The target is flavodoxin from Nitratidesulfovibrio vulgaris.

Target sequence: MPKALIVYGSTTGNTEYTAETIARELADAGYEVDSRDAASVEAGGLFEGFDLVLLGCSTWGDDSIELQDDFIPLFDSLEETGAQGRKVACFGCGDSSYEYFCGAVDAIEEKLKNLGAEIVQDGLRIDGDPRAARDDIVGWAHDVRGAI

Starting minibinder sequence: MTLEEKKAIARAKLKVRFKPLRKEMKAIYQQYKATLADNPDLSEEEEAELAAQTLAALEEAAERSYEENKPLYQIMAPGGSPVEQVLAILGGQD

All structures and effects on binding described here come from computation rather than measurement.

The first step, L58Y in the binder's second helix, is expected to enhance affinity slightly. The leucine only grazes target T12, whereas the tyrosine packs against it, and binder Y29 gains a hydrogen bond to target E16. The larger aromatic side chain probably reaches the target loop more easily. This variant becomes the parent sequence, the design to which further replacements are applied.

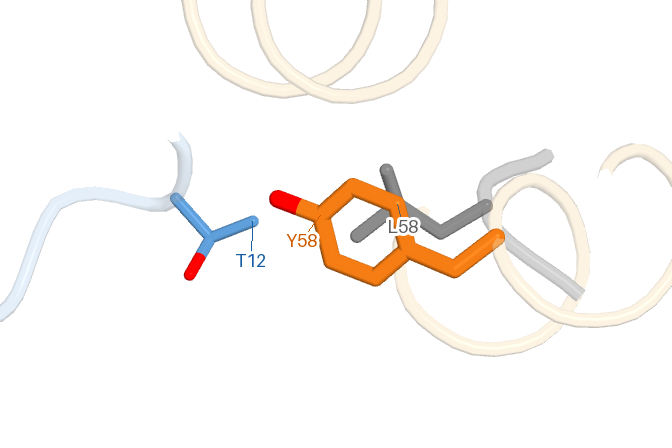
L58Y beside target T12, with the old side chain in gray, the new one in orange and the target in blue. Here and below, any dashes link polar atoms that lie close in one sampled model; the text counts only contacts that most of the models share.

With G92M+D94N, in the binder's C-terminal loop, predicted binding is unchanged, and the parent sequence is kept. Binder D94 forms a network of hydrogen bonds with the target stretch from S10 to T15, largely to its backbone, a setting that suits a carboxylate. N94 bonds only to target T12 and S58. Meanwhile, M92 rests against target W60, which the glycine hardly reaches, so a gain at one position may offset a loss at the other.

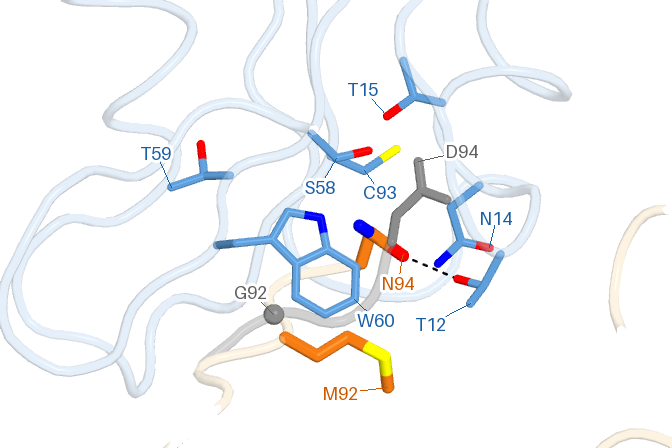
G92M+D94N with target T12, N14, T15, S58 and W60.

M25L, in the first helix, also makes no appreciable difference in silico and is set aside. The methionine lies against target T12, while the shorter, branched leucine only skims T11 and T12. Close packing from this position therefore seems to contribute little.

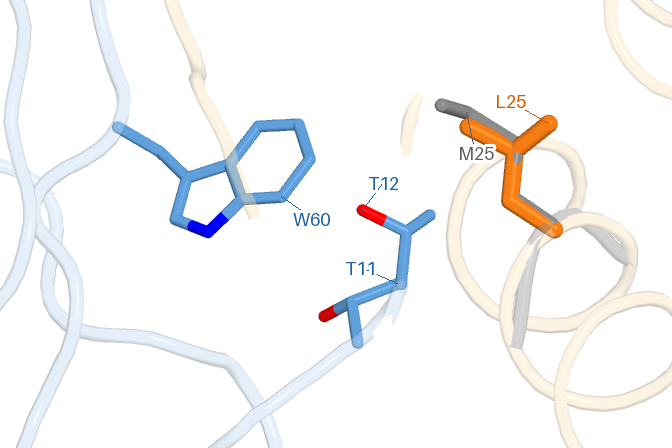
M25L near target T11, T12 and W60.

The pair Y58W+Q93N is expected to leave affinity where it is, and neither replacement is retained. Tryptophan packs against target T12 as tyrosine does, suggesting that either ring can serve. Shortening binder Q93 to asparagine exchanges its contacts with target D95 for a hydrogen bond to the backbone of target G94, while its own backbone still bonds to target T12 and N14.

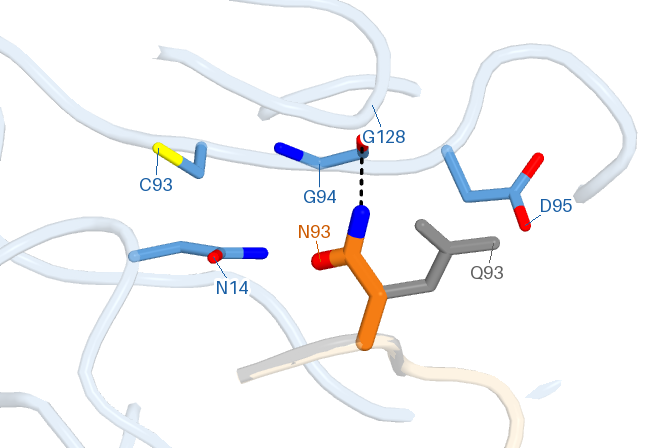
Q93N among target N14, C93, G94, D95 and G128.

Combined as M25L+Q93N, two of these replacements match the parent sequence in silico without displacing it. Binder L25 again loosens the contact with target T12, and N93 again turns from target D95 to G94. Elsewhere, binder K15 loses its salt bridge to target D62 as binder R22 gains one to target E66, so the contacts appear to be redistributed with little net effect.

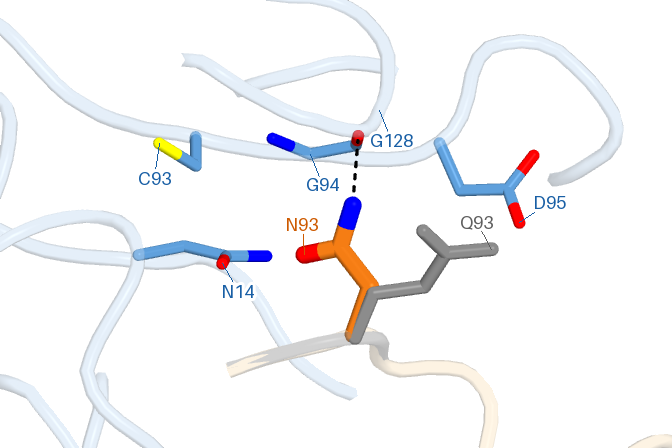
Q93N with target N14, G94 and D95.

M25L+D94H reduces predicted binding and is discarded. Histidine gives up the aspartate's network along the target loop from S10 to T15, instead hydrogen-bonding to target N14 and packing against N14 and G128. Since M25L alone is neutral, D94H is the likelier cause. Lost charge may not be the whole explanation, because the variant containing D94N holds level; the bulkier ring may also fit this small polar site poorly.

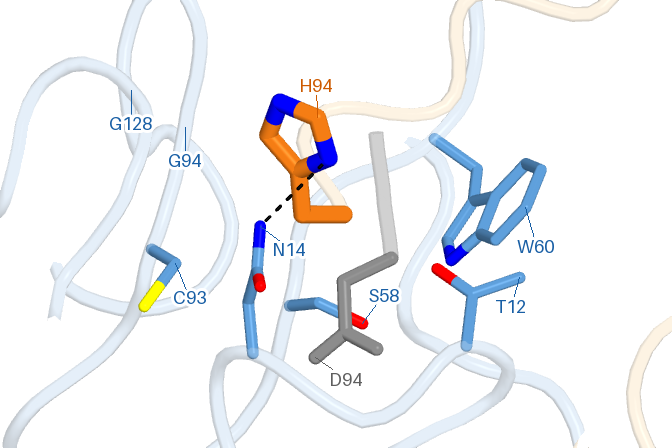
D94H with target T12, N14, S58, W60 and G128.

R11Y+D94L underperforms the parent sequence in silico by a wide margin and is not adopted. In the first helix, binder R11 forms salt bridges with target D62 and D63, whereas tyrosine offers only a hydrogen bond and packing to D62. Binder L94 touches target T12 and bonds to N14 through its backbone, but its nonpolar side chain cannot accept the loop's hydrogen bonds. Leaving those donors unsatisfied is plausibly costly, although the contributions of the two replacements cannot be separated.

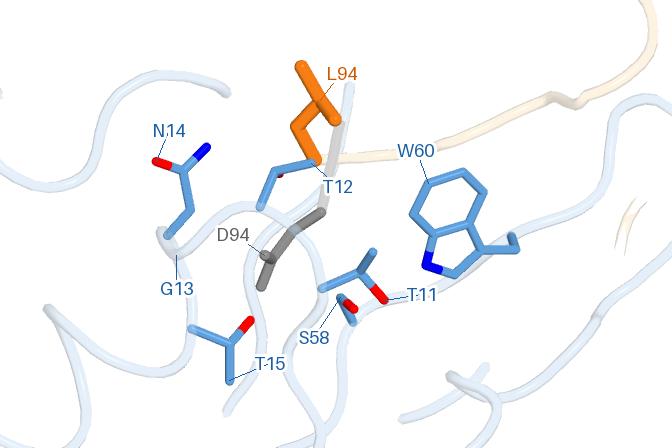
D94L beside target residues T11 to T15, S58 and W60.

L87E+L90Q, in the third helix, improves predicted binding and gives the new parent sequence. The direct contacts stay the same: binder residue 87 bonds through its backbone to target Y98, and residue 90 lies against target W60 and shares a backbone hydrogen bond with G61. Elsewhere, binder K19 and R22 gain salt bridges to target D69 and E66, respectively, while binder K15 trades target D62 for S64. Polar side chains may suit these positions better than leucines and let the first helix settle against the acidic surface, but neither replacement can be credited alone.

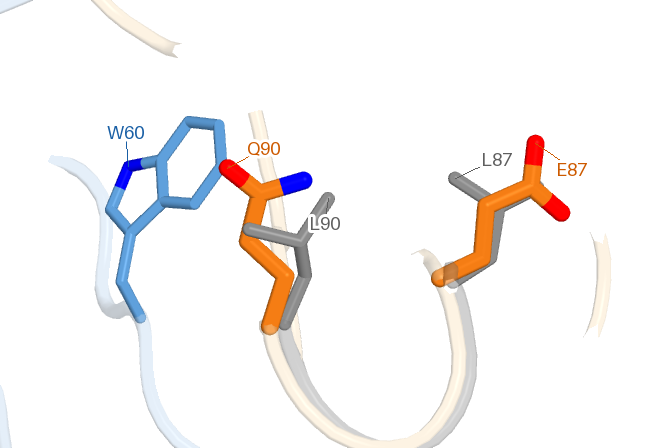
L87E+L90Q with target W60.

Predicted binding is unaffected by A77G, so the alanine stays. This binder loop position has no stable contact with the target in either form. Some hydrogen bonds shift around binder residues 91 to 94, but any flexibility added by the glycine brings no evident benefit.

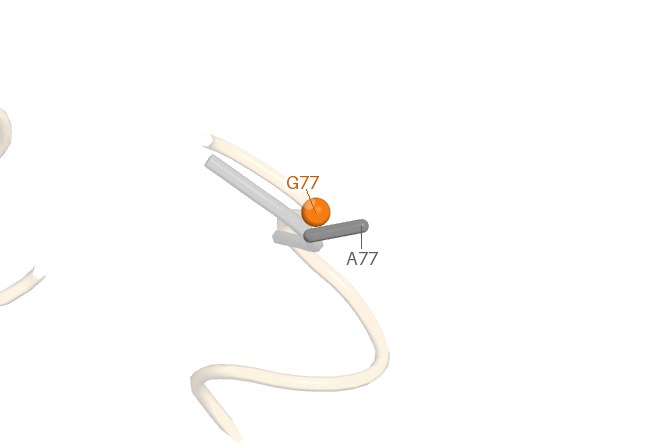
A77G, with no target residue near enough to be drawn.

The step S65T+I89L is likewise neutral in silico and is not carried forward. Binder residue 65, in the second helix, makes no lasting contact with the target, and residue 89, in the third, only brushes target D62 as either isomer. Both replacements are conservative and peripheral to the interface, which is consistent with the result.

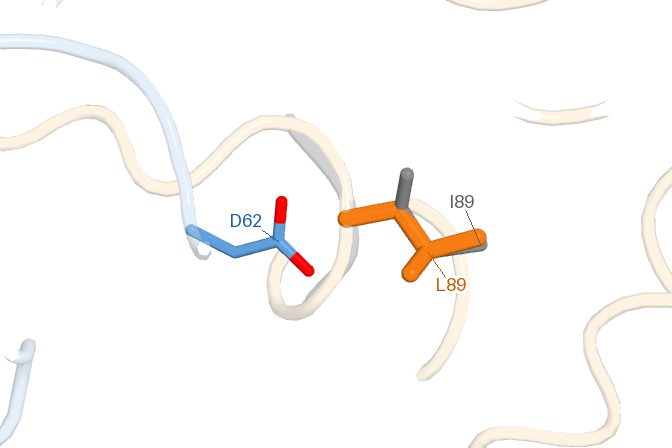
I89L near target D62.

No change in affinity is expected from K19R+G92L, and the parent sequence stands. Arginine preserves the positive charge but loses the salt bridge that binder K19 makes with target D69. Leucine at position 92 adds packing against target W60, as methionine does. The new hydrophobic contact may roughly compensate for the lost ion pair.

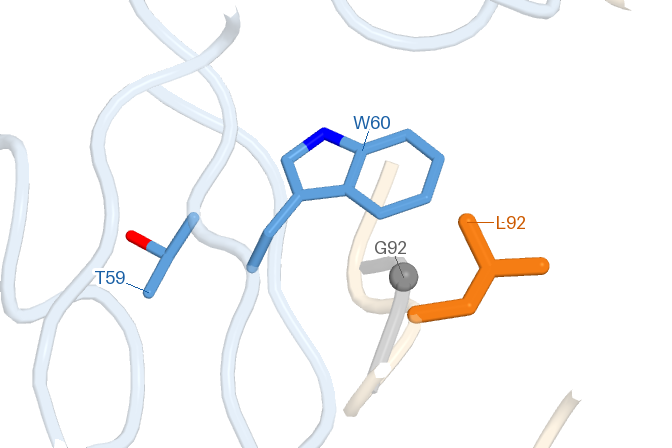
G92L beside target T59 and W60.

Y58Q leaves predicted binding about the same, and the tyrosine is retained. Glutamine makes only marginal contact with target T12, while binder R22 gains packing against target T11 and binder Q30 a hydrogen bond to target E16. Together with the leucine and tryptophan variants, this suggests that an aromatic ring here offers a small advantage that other contacts can replace.

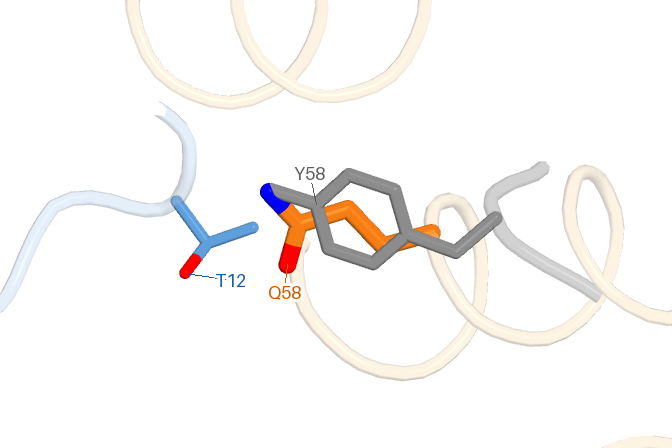
Y58Q next to target T12.

K70L+I89L slightly outperforms the parent sequence in silico and takes its place. Binder residue 70, in the second helix, has no persistent target contact, and L89 only grazes target D62, as the isoleucine does. The contacts do not explain the gain. I89L brings no benefit when paired with S65T, which hints at a role for K70L, but neither is tested alone.

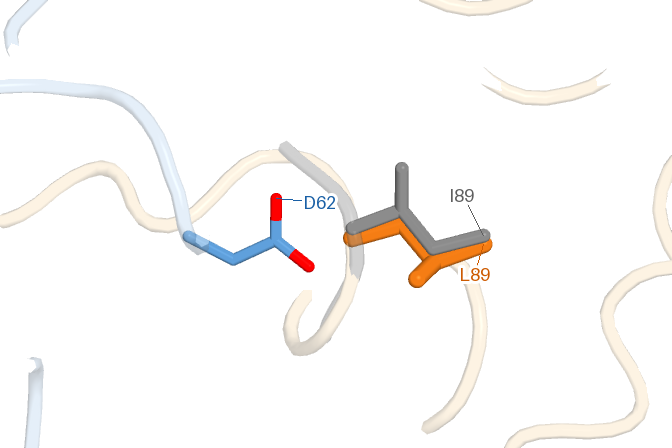
I89L with target D62.

Truncating two binder side chains with R17A+L50A has no expected effect on affinity, and the variant is dropped. These positions, in the first and second helices, do not steadily engage the target before or after, and no other contact changes. Their side chains appear dispensable for the modelled interface.

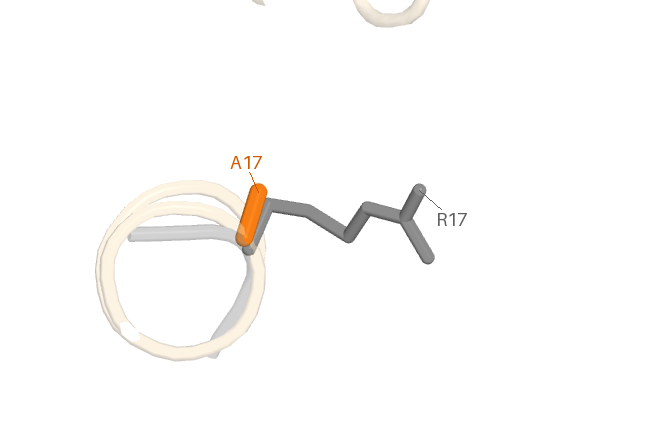
R17A, with no target residue within drawing range.

Y29S, in the first helix, performs on a par with the parent sequence in silico and is not kept. The tyrosine covers target T12, G13 and E16 and hydrogen-bonds to E16. Serine still touches T12 and bonds to its backbone, while binder K33 gains packing against target E16. These polar groups may make up for the missing ring.

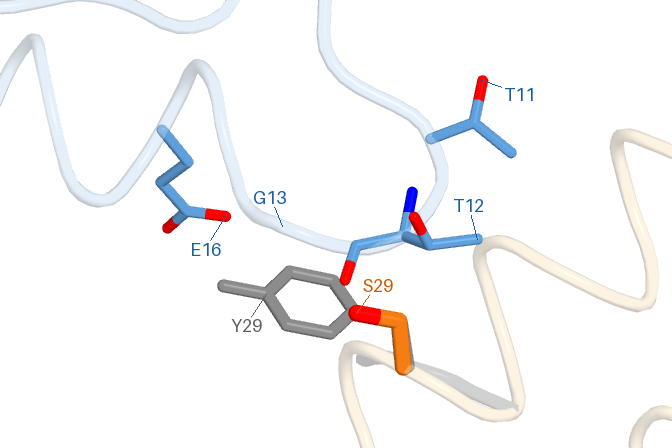
Y29S with target T11, T12, G13 and E16.

After R11T+K33H, predicted binding is again unchanged, as is the parent sequence. Threonine loses the salt bridges from binder R11 to target D62 and D63. Histidine exchanges those from binder K33 to target E16 and E20 for a hydrogen bond to the backbone of target T12. These ion pairs, at opposite ends of the first helix's contact face, may be worth little because water competes for the charged groups.

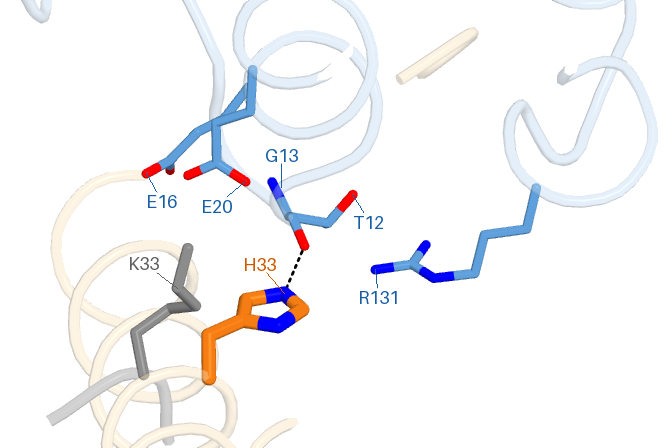
K33H with target T12, G13, E16, E20 and R131.

G92P+Q93N is expected neither to enhance nor to reduce affinity, so it is left behind. Proline packs against target T59, W60, G94, D95 and Y98, far more extensively than glycine, and binder N93 settles against target W60 where the glutamine makes only glancing contacts. As with methionine and leucine, filling out position 92 gives no net gain, although each is accompanied by another replacement that could mask one.

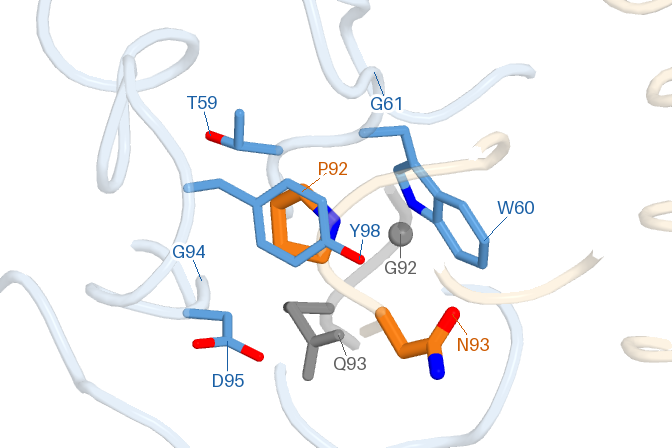
G92P+Q93N among target T59, W60, G61, G94, D95 and Y98.

Predicted binding is reduced by K33Y+Q90T, and the pair is rejected. Binder Y33 forfeits the salt bridges to target E16 and E20, bonding instead to the backbone of T12 and packing against G13, a contact that binder Y29 loses. Binder T90 keeps the glutamine's contacts with target W60 and G61. Because the variant containing K33H loses the same salt bridges without penalty, their absence is an unlikely sole cause. Crowding by the tyrosine or the poorer helix propensity of threonine could be responsible, and this step does not distinguish them.

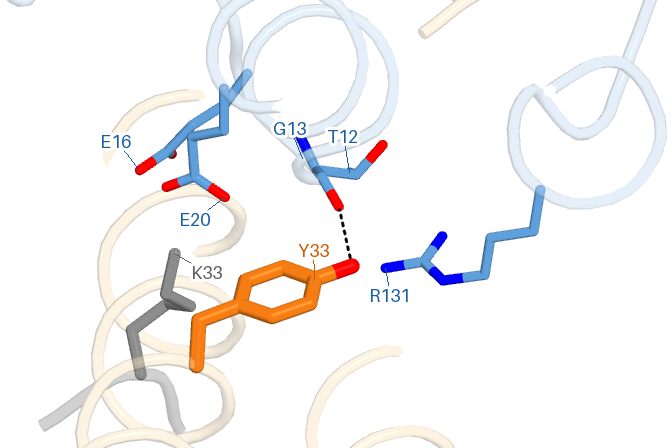
K33Y with target T12, G13, E16, E20 and R131.

The best design overall carries L58Y+K70L+L87E+I89L+L90Q. It far outperforms the starting design in silico, and its interface is predicted with confidence.

Final sequence: MTLEEKKAIARAKLKVRFKPLRKEMKAIYQQYKATLADNPDLSEEEEAELAAQTLAAYEEAAERSYEENLPLYQIMAPGGSPVEQVEALQGGQD

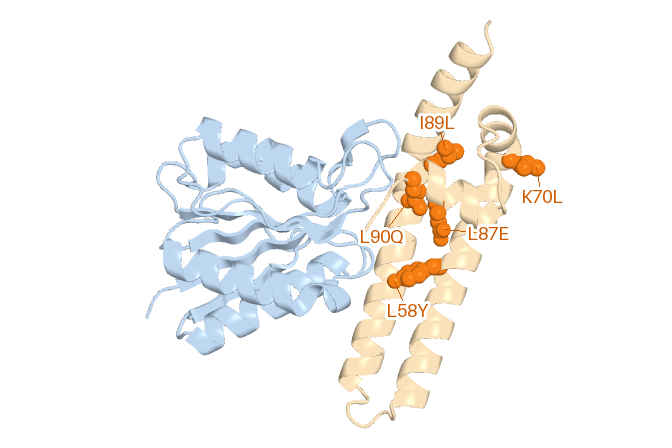
The whole final complex, with the target in pale blue, the binder in pale orange and the side chains that differ from the start as orange spheres.

Against this target, the predictions favor a small polar residue at binder position 94, with aspartate making the fullest hydrogen-bond network in the target loop from S10 to T15. They also favor a basic first helix facing the acidic surface: binder K15 pairs with target D63, K19 with D69, R22 with E66 and D69, and K26 with D37 and D70. The roles of K15, R22 and K26 rest on modelled contacts alone, and the outer salt bridges from binder R11 and K33 appear expendable. Binder M25, Y29 and Y58 gather around target T12, where tyrosine at 58 is slightly preferred to leucine, though each position tolerates some variation. In the third helix, glutamate at 87 and glutamine at 90, next to target Y98 and W60, are jointly favored over leucines.

The predictions argue against histidine or leucine at binder position 94, the latter seen only alongside R11Y, and against the combination K33Y+Q90T. They give no clear reason to add bulk at position 92, where extra contact with target W60 is not accompanied by better predicted binding.